# Mutating a minibinder against a Hypoxylon cyanovirin-N domain

The target is a cyanovirin-N domain-containing protein from an unclassified Hypoxylon.

Target sequence: MRLSLCLYTLGCLSGAFAAPGTPATGGGHIATFKESCKRWQVKQDGGNAWLLAYCADGSGGTWSSVLNLNHCIGNDAGRIVARPQGNFANTCRDLHLDAYARMSATCTPGDVSSSLVLNDFIHNDRGALSCFGFRGCGRHSAGCNDKPPGK

Starting binder: MSDLEFLSEAIKNGMSMEGVLFLIQEFPVIVEEGNEEEAKEYLEVLREAAKKSPTIRKELVELVKMFIEEGFEDFKPSPKVLKLLEEVKKEFGQ

Computed backbone of the complex, before any changes:
């Protein structure tokens, strides 16, 4: 009887082991920025604005990542909007990123204040911040004084 | 190439602002992954670079304040590394 109980226990856990049809399967490592990253900050300098965060890599580790938001955000008549290669930072100031991943800015023309929820278009691509196919700096990124190969 | 060798090479060859931000932000990951001695040496290289670069200095001070004042619960430095962080704060901060 005790051996049967062990087999039933293993059988019951097979359902959890078979994690069936979760949308975030290995081929679709789709993790929202807000759910899988922490300690996000925005920094602005010289016409650029960088998003910084520590993001889960999908394999039990964490990457530091840096993404230039000029690839992700534009300025539409003073309002920040999600836009590939939008280059917003040259015409915006007073960037603030809150605990809910909402970024605010004041932009020309008109010194308009507006905000944007980064989670709607910023993604975690296996440890690296990304938007619209632009992948930021991460542990193995070639674009940012990358760590040398593991050899 | 160790993280320390990589950092030293990057500093020697010059760095963009994006590169500075990445290398500074990498330190907490090294605290989590590396041993105590690797973390201390990495921080010492950053400390020396900060003496010569206002950009690195500013970012290093901010990183140190995050460790000391806000607590990086997910990146827990050893007491010796934390002591060194306090020294860096004193040297370049308030």
């Amino acid at each position: 009887m005790r051996l049967s109980l062990c087999l039933y226990t293993l059988g019951c856990l097979s359902g959890a082991f078979a994690a069936p049809g979760t949308p975030a399967t290995g081929g679709g490592h789709i993790a929202t920025f807000k759910e899988s990253c922490k300690r996000w900050q925005v920094k602005q300098d010289g016409g650029n604005a960088w998003l910084l965060a520590y993001c889960a890599d999908g394999s039990g580790g964490t990457w530091s990542s840096v993404l230039n938001l000029n690839h992700c955000i534009g300025n539409d008549a003073g309002r920040i909007v999600a836009r590939p290669q939008g280059n917003f930072a040259n015409t915006c100031r007073d960037l603030h990123l809150d605990a809910y991943a909402r970024m605010s800015a004041t932009c020309t023309p008109g010194d308009v204040s507006s905000s944007l929820v980064l989670n709607d278009f910023i993604h975690n691509d296996r440890g690296a911040l990304s938007c619209f196919g632009f992948r930021g700096c991460g542990r193995h990124s070639a674009g940012c004084n990358d760590k040398p190969p593991g050899k | 190439m160790s993280d320390l060798e990589f950092l030293s090479e990057a500093i020697k060859n010059g760095m963009s602002m994006e590169g500075v931000l990445f290398l500074i932000q990498e330190f907490p990951v090294i605290v989590e992954e590396g041993n105590e001695e690797e973390a201390k040496e990495y921080l010492e290289v950053l400390r020396e670079a900060a003496k010569k670069s206002p950009t690195i200095r500013k970012e290093l001070v901010e990183l140190v304040k995050m460790f000391i004042e806000e607590g990086f619960e997910d990146f827990k430095p050893s007491p010796k590394v934390l002591k060194l962080l306090e020294e860096v704060k004193k040297e370049f901060g308030q």

All structures and binding effects described here come from computational prediction, not from experiments.

## Step 1: E32K

What does reversing a charge in the binder's second helix do?

Prediction: Affinity is essentially unchanged. E32 has no steady partner, and lysine only grazes target T62. Nearby contacts reshuffle, with binder F72 moving from target R39 to Y54, but bring no net benefit. The starting design remains the parent, the design on which each mutation is made and judged.

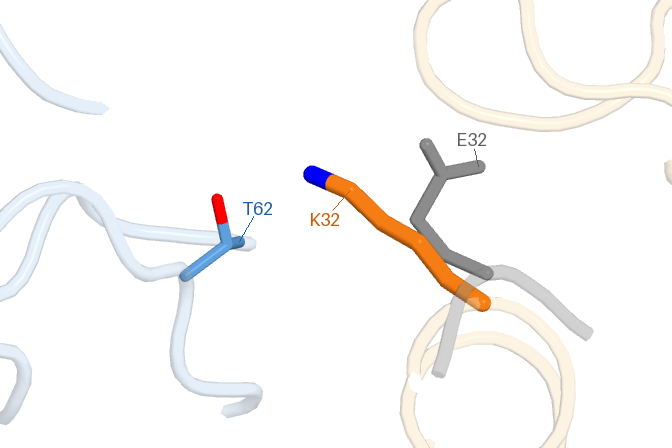
E32K beside target T62, with the old side chain gray, the new one orange and target residues blue. The close-ups each come from a single predicted structure, whose polar contacts are dashed; the description keeps to bonds found in a majority of the models.

## Step 2: E18M

Can methionine replace glutamate earlier in that helix?

Prediction: Binding weakens. E18 rests against target W50, C137 and C144. Methionine keeps W50 but trades the cysteines for V66 and D146, and the binder shifts. The new contacts apparently do not repay those lost.

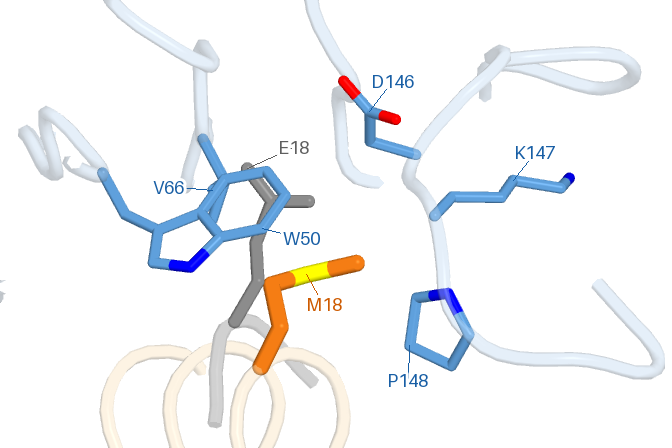
E18M near target W50, V66 and D146, with the old binder laid onto the new pose.

## Step 3: F75N

What if a binder loop phenylalanine becomes asparagine?

Prediction: The modelled interface deteriorates. F75 lies against target K38 and Y54, whereas asparagine finds no lasting partner. Although binder E73 gains a salt bridge to K38, the small polar group probably cannot replace the ring's broad nonpolar surface.

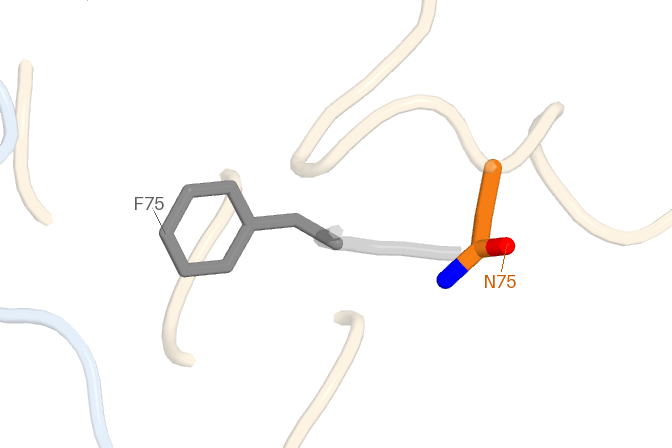
F75N, with the old binder laid onto the new pose and no target residue close enough to draw.

## Step 4: E18D

How does a shorter acid fare at binder position 18?

Prediction: Affinity is lower. Aspartate still touches target W50 but no longer reaches C137 or C144. Since the charge is the same, the missing methylene suggests that reach matters here.

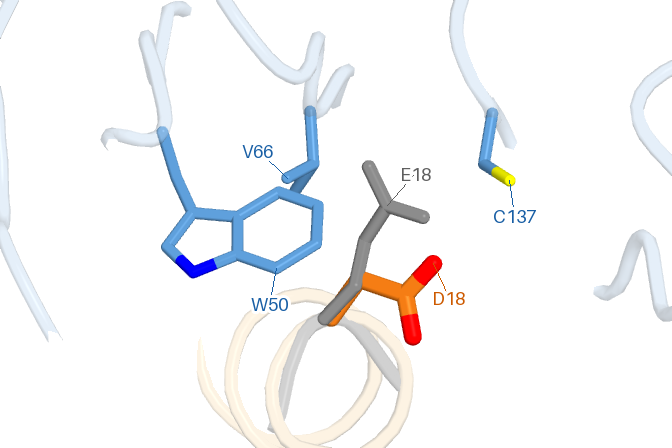
E18D near target W50, V66 and C137, with the old binder laid onto the new pose.

## Step 5: L21V

What follows from valine in place of leucine in the second helix?

Prediction: A large loss, and the binder can no longer be placed reliably. L21 nestles among target K43, W50 and L52. Valine is shorter and less suited to a helix, so it may leave this largely nonpolar patch underfilled.

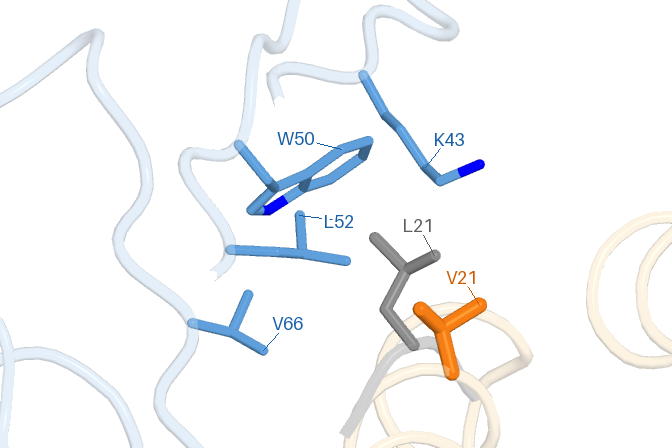
L21V near target K43, W50 and L52, with the variant laid onto the parent's pose.

## Step 6: E26M

Does binder position 26, in the same helix, accept a nonpolar side chain?

Prediction: The mutation is damaging. E26 hydrogen-bonds to target S64 and forms a salt bridge with R139. Methionine makes neither interaction and merely brushes S64, which likely accounts for the loss.

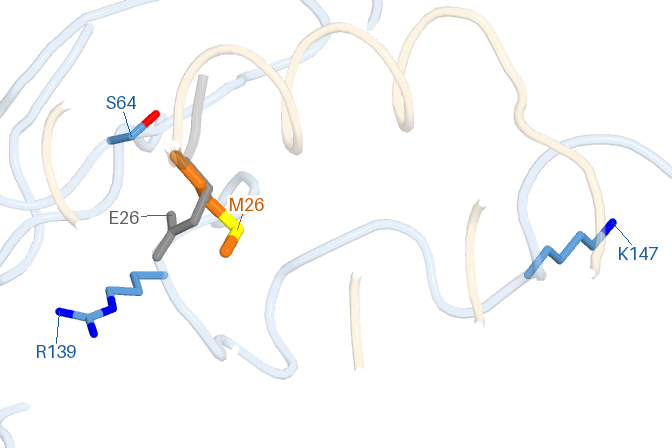
E26M near target S64, R139 and K147.

## Step 7: E33N

What happens when an acid farther along the helix becomes a neutral amide?

Prediction: Binding weakens. E33 also pairs with target R139, while the shorter, uncharged asparagine makes no stable contact. The backbone hydrogen bond from binder G71 to target R39 disappears too. Together with step 6, this suggests that R139 favors acidic neighbors.

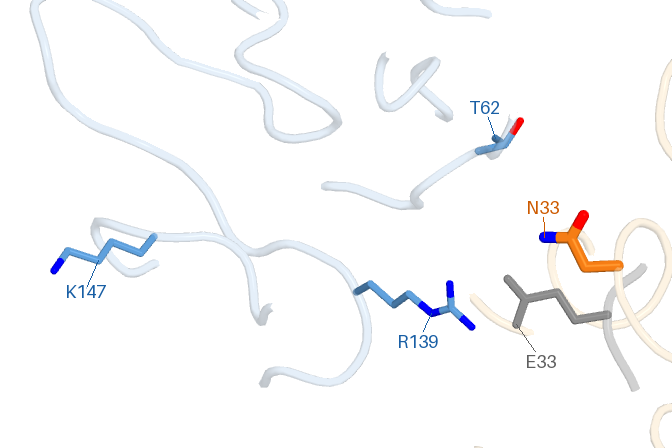
E33N near target T62, R139 and K147.

## Step 8: Q25E

What about turning an amide into an acid in the middle of the second helix?

Prediction: Affinity is much lower, and the binding position becomes uncertain. Q25 touches target L52, Y54 and S64 and hydrogen-bonds to the backbone of A53 and S65. Glutamate has nearly the same shape, but its side chain cannot donate hydrogen bonds and would put a charge in a sheltered spot. Either could explain the result.

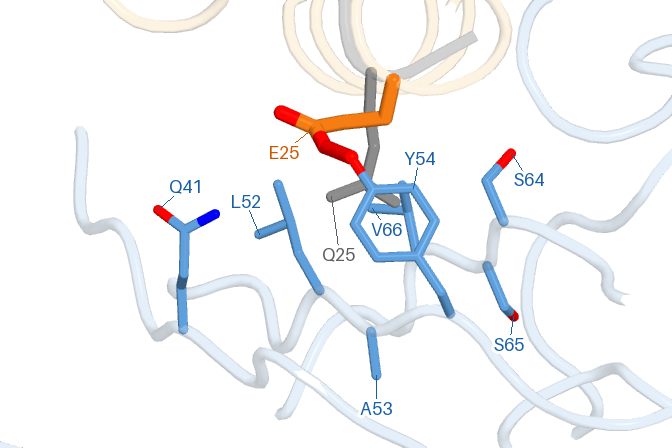
Q25E among target L52, A53, Y54, S64 and S65.

## Step 9: D74F

Can an aromatic ring stand in for a binder loop aspartate?

Prediction: The mutation is severely damaging, leaving no dependable model of the complex. D74 lies against target K38 and forms a salt bridge with it. Phenylalanine cannot pair with that charge, and its bulk may also disturb the loop.

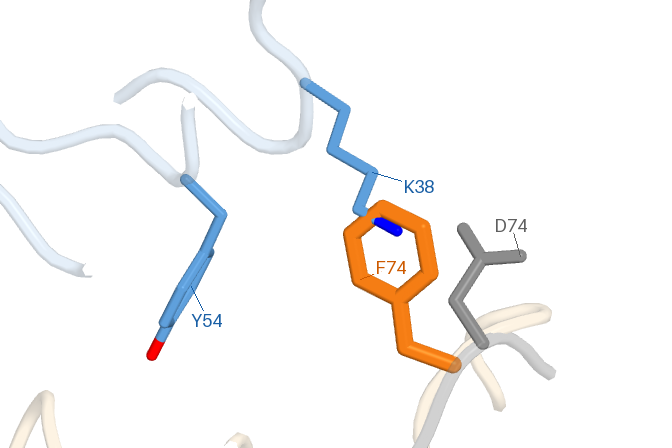
D74F near target K38 and Y54, with the variant laid onto the parent's pose.

## Step 10: E62W

How does tryptophan fare in the binder's fourth helix?

Prediction: The modelled interface deteriorates. E62 forms a salt bridge with target K43, whereas tryptophan only skims Q41 and K43. The binder shifts, and its G71 loses the hydrogen bond to target R39. A loosely touching ring seems a poor exchange for a charge pair.

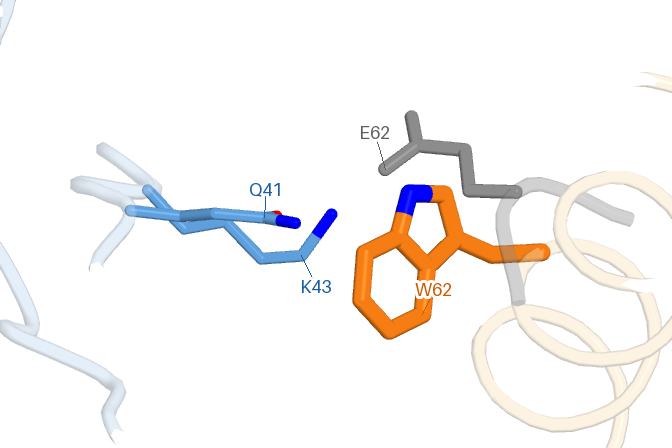
E62W near target Q41 and K43.

## Step 11: Q25N

What if binder position 25 keeps its amide on a shorter side chain?

Prediction: Affinity is higher. Asparagine gives up glutamine's contacts with target L52 and S64 and its bonds to the A53 and S65 backbone. It keeps the hydrogen bond from its own backbone to target Y54 and adds a side-chain bond to that residue. A well-placed polar group may matter more here than broad contact. Q25N is carried forward as the new parent.

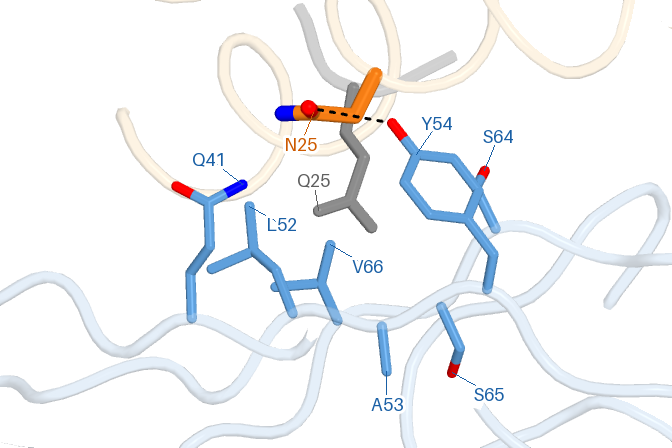
Q25N among target L52, A53, Y54, S64 and S65.

## Step 12: F6E

What does an acid do in place of phenylalanine in the binder's first helix?

Prediction: The mutation is tolerated, with about the same affinity. In this parent F6 touches target K147, and glutamate has no consistent partner. That contact appears to contribute little, and the parent keeps F6.

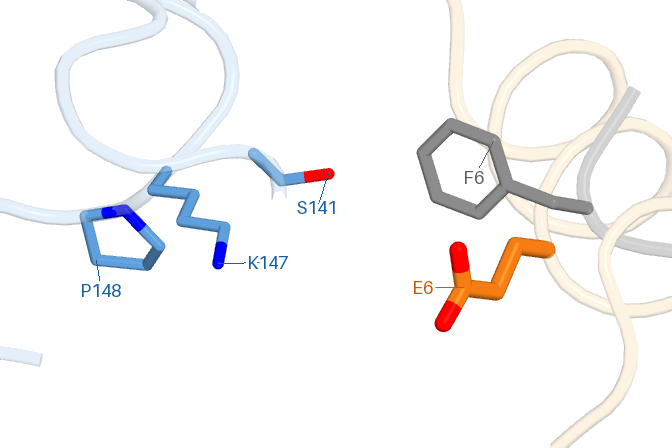
F6E near target S141, K147 and P148.

## Step 13: E18K

How does a positive charge fare at binder position 18?

Prediction: A loss. In this parent E18 contacts target W50 and C137 and sits near the like-charged D146. Lysine keeps W50 and makes a salt bridge with D146, but loses C137, while binder M17 loses its contact with W50. The new charge pair apparently does not compensate.

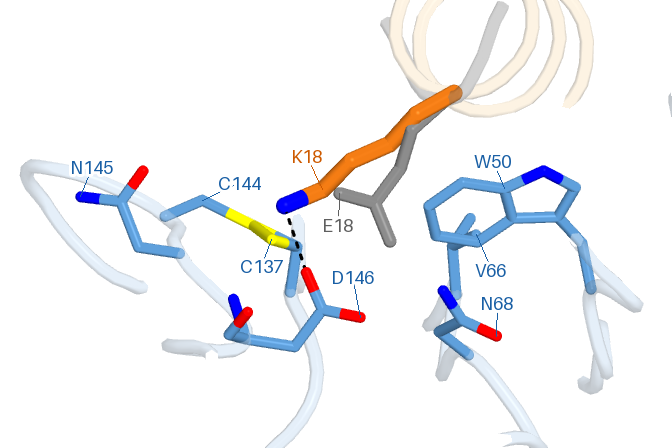
E18K near target W50, C137 and D146.

## Step 14: F72W

What comes of a larger ring at position 72 in the binder's loop?

Prediction: Binding weakens. Tryptophan touches target R39 and Y54, just as F72 does. Elsewhere, binder G71 loses its bond to R39 and binder L21 loses contact with target K43, so the extra bulk may unsettle the surrounding fit.

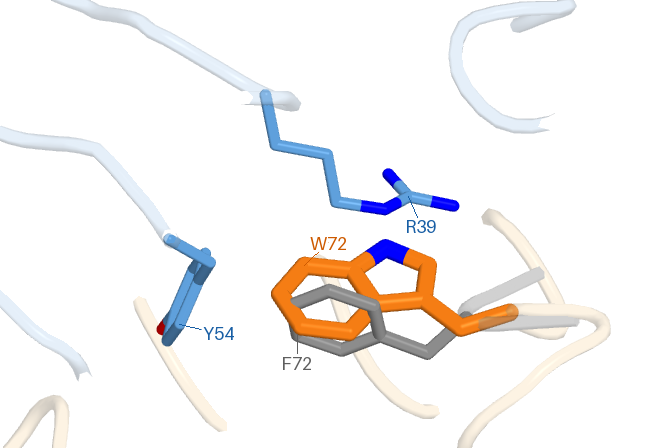
F72W beside target R39 and Y54.

## Step 15: E18Q

What if binder position 18 keeps its length but drops its charge?

Prediction: The modelled interface improves. Glutamine preserves the contacts with target W50 and C137 and removes the negative charge near D146, probably easing repulsion. Methionine, aspartate and lysine all lose C137, which suggests that keeping this contact matters too. The Q25N/E18Q design becomes the parent.

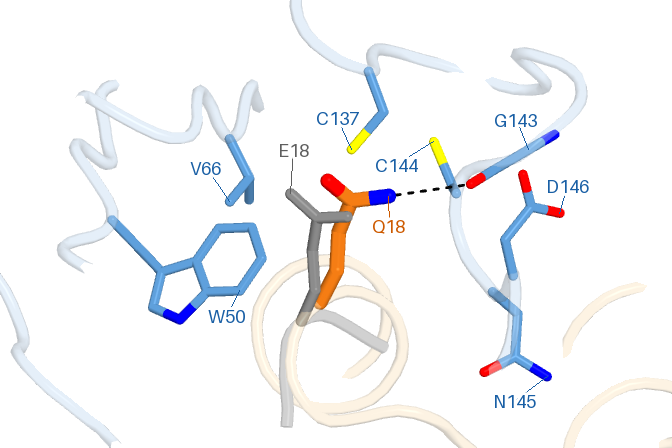
E18Q near target W50, C137 and D146.

## Step 16: L21F

Does binder position 21 accommodate phenylalanine?

Prediction: Affinity is far lower. Phenylalanine retains leucine's contacts with target K43, W50 and L52 and adds V66, while binder F22 loses V66 and Q18 gains it. These contacts alone do not explain so large a drop. Given the valine result, the site may demand leucine's particular size and shape.

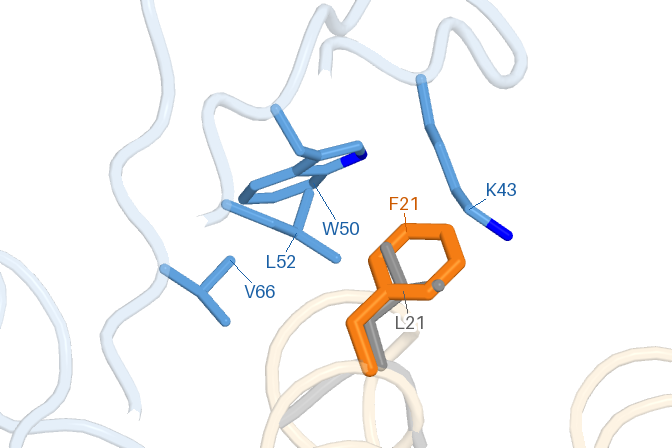
L21F near target K43, W50, L52 and V66, with the old binder laid onto the new pose.

## Step 17: E59D

What does shortening an acid in the fourth helix do?

Prediction: Binding weakens sharply, and no trustworthy arrangement of the two proteins emerges. E59 lies along target K43 and forms a salt bridge with it. Aspartate retains the charge but may fall short of the lysine, and it is also less favorable in a helix.

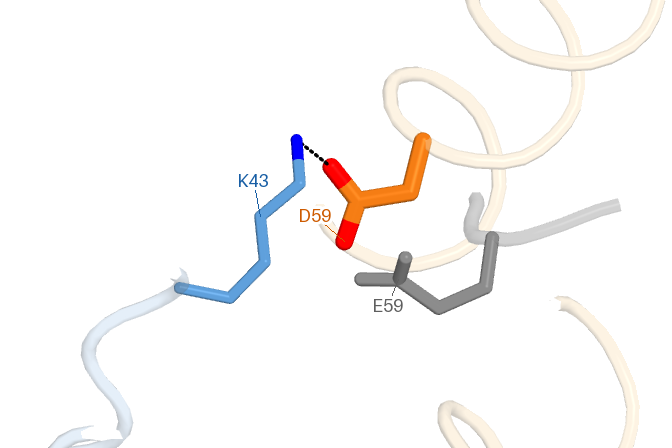
E59D beside target K43.

## Step 18: N25V

Can a nonpolar side chain take over binder position 25?

Prediction: The mutation is damaging. Valine rests against target L52, Y54 and S64 and keeps the backbone bond to Y54, but cannot make asparagine's side-chain bond. Even with a new hydrogen bond from binder Q18 to target W50, the added packing seems not to replace it. N25 stays.

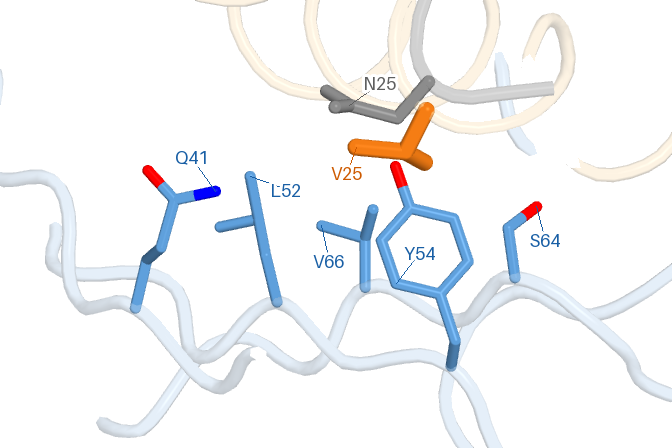
N25V near target L52, Y54 and S64.

## The resulting design

The best design is Q25N/E18Q. Its predicted affinity is much higher than that of the starting binder, and its interface is modelled with confidence.

Final binder: MSDLEFLSEAIKNGMSMQGVLFLINEFPVIVEEGNEEEAKEYLEVLREAAKKSPTIRKELVELVKMFIEEGFEDFKPSPKVLKLLEEVKKEFGQ

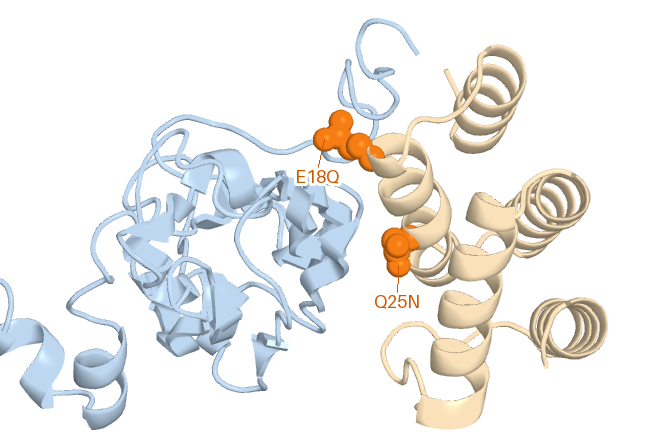
The whole final complex, target pale blue and binder pale orange, with the side chains changed from the start as orange spheres.

## What this target wants from a binder

The predictions favor a closely fitted second helix against the target's strands. At binder position 21, leucine suits the patch formed by target K43, W50 and L52. Position 25 does best with a short amide that hydrogen-bonds to target Y54, and position 18 with a neutral amide that reaches target W50 and C137. Binder F22, which is never mutated, also sits against target V66, C137 and neighboring loop residues.

Around this center, the predictions favor acids facing the target's basic residues: binder E59 and E62 for K43, D74 for K38, and E33 for R139. Binder E26 is also preferred to methionine, although the final model shows only its hydrogen bond to target S64. In the binder's loop, phenylalanine is favored at 72, against target R39, and at 75, against target K38 and Y54. Binder positions 6 and 32 tolerate the substitutions tried.

The predictions argue against resizing L21, shortening E59, enlarging F72, neutralizing the paired acids, or placing an acid at 25 or either charge at 18. Extra contacts alone do not ensure a predicted gain: both advantageous mutations are small adjustments to polar side chains already at the interface.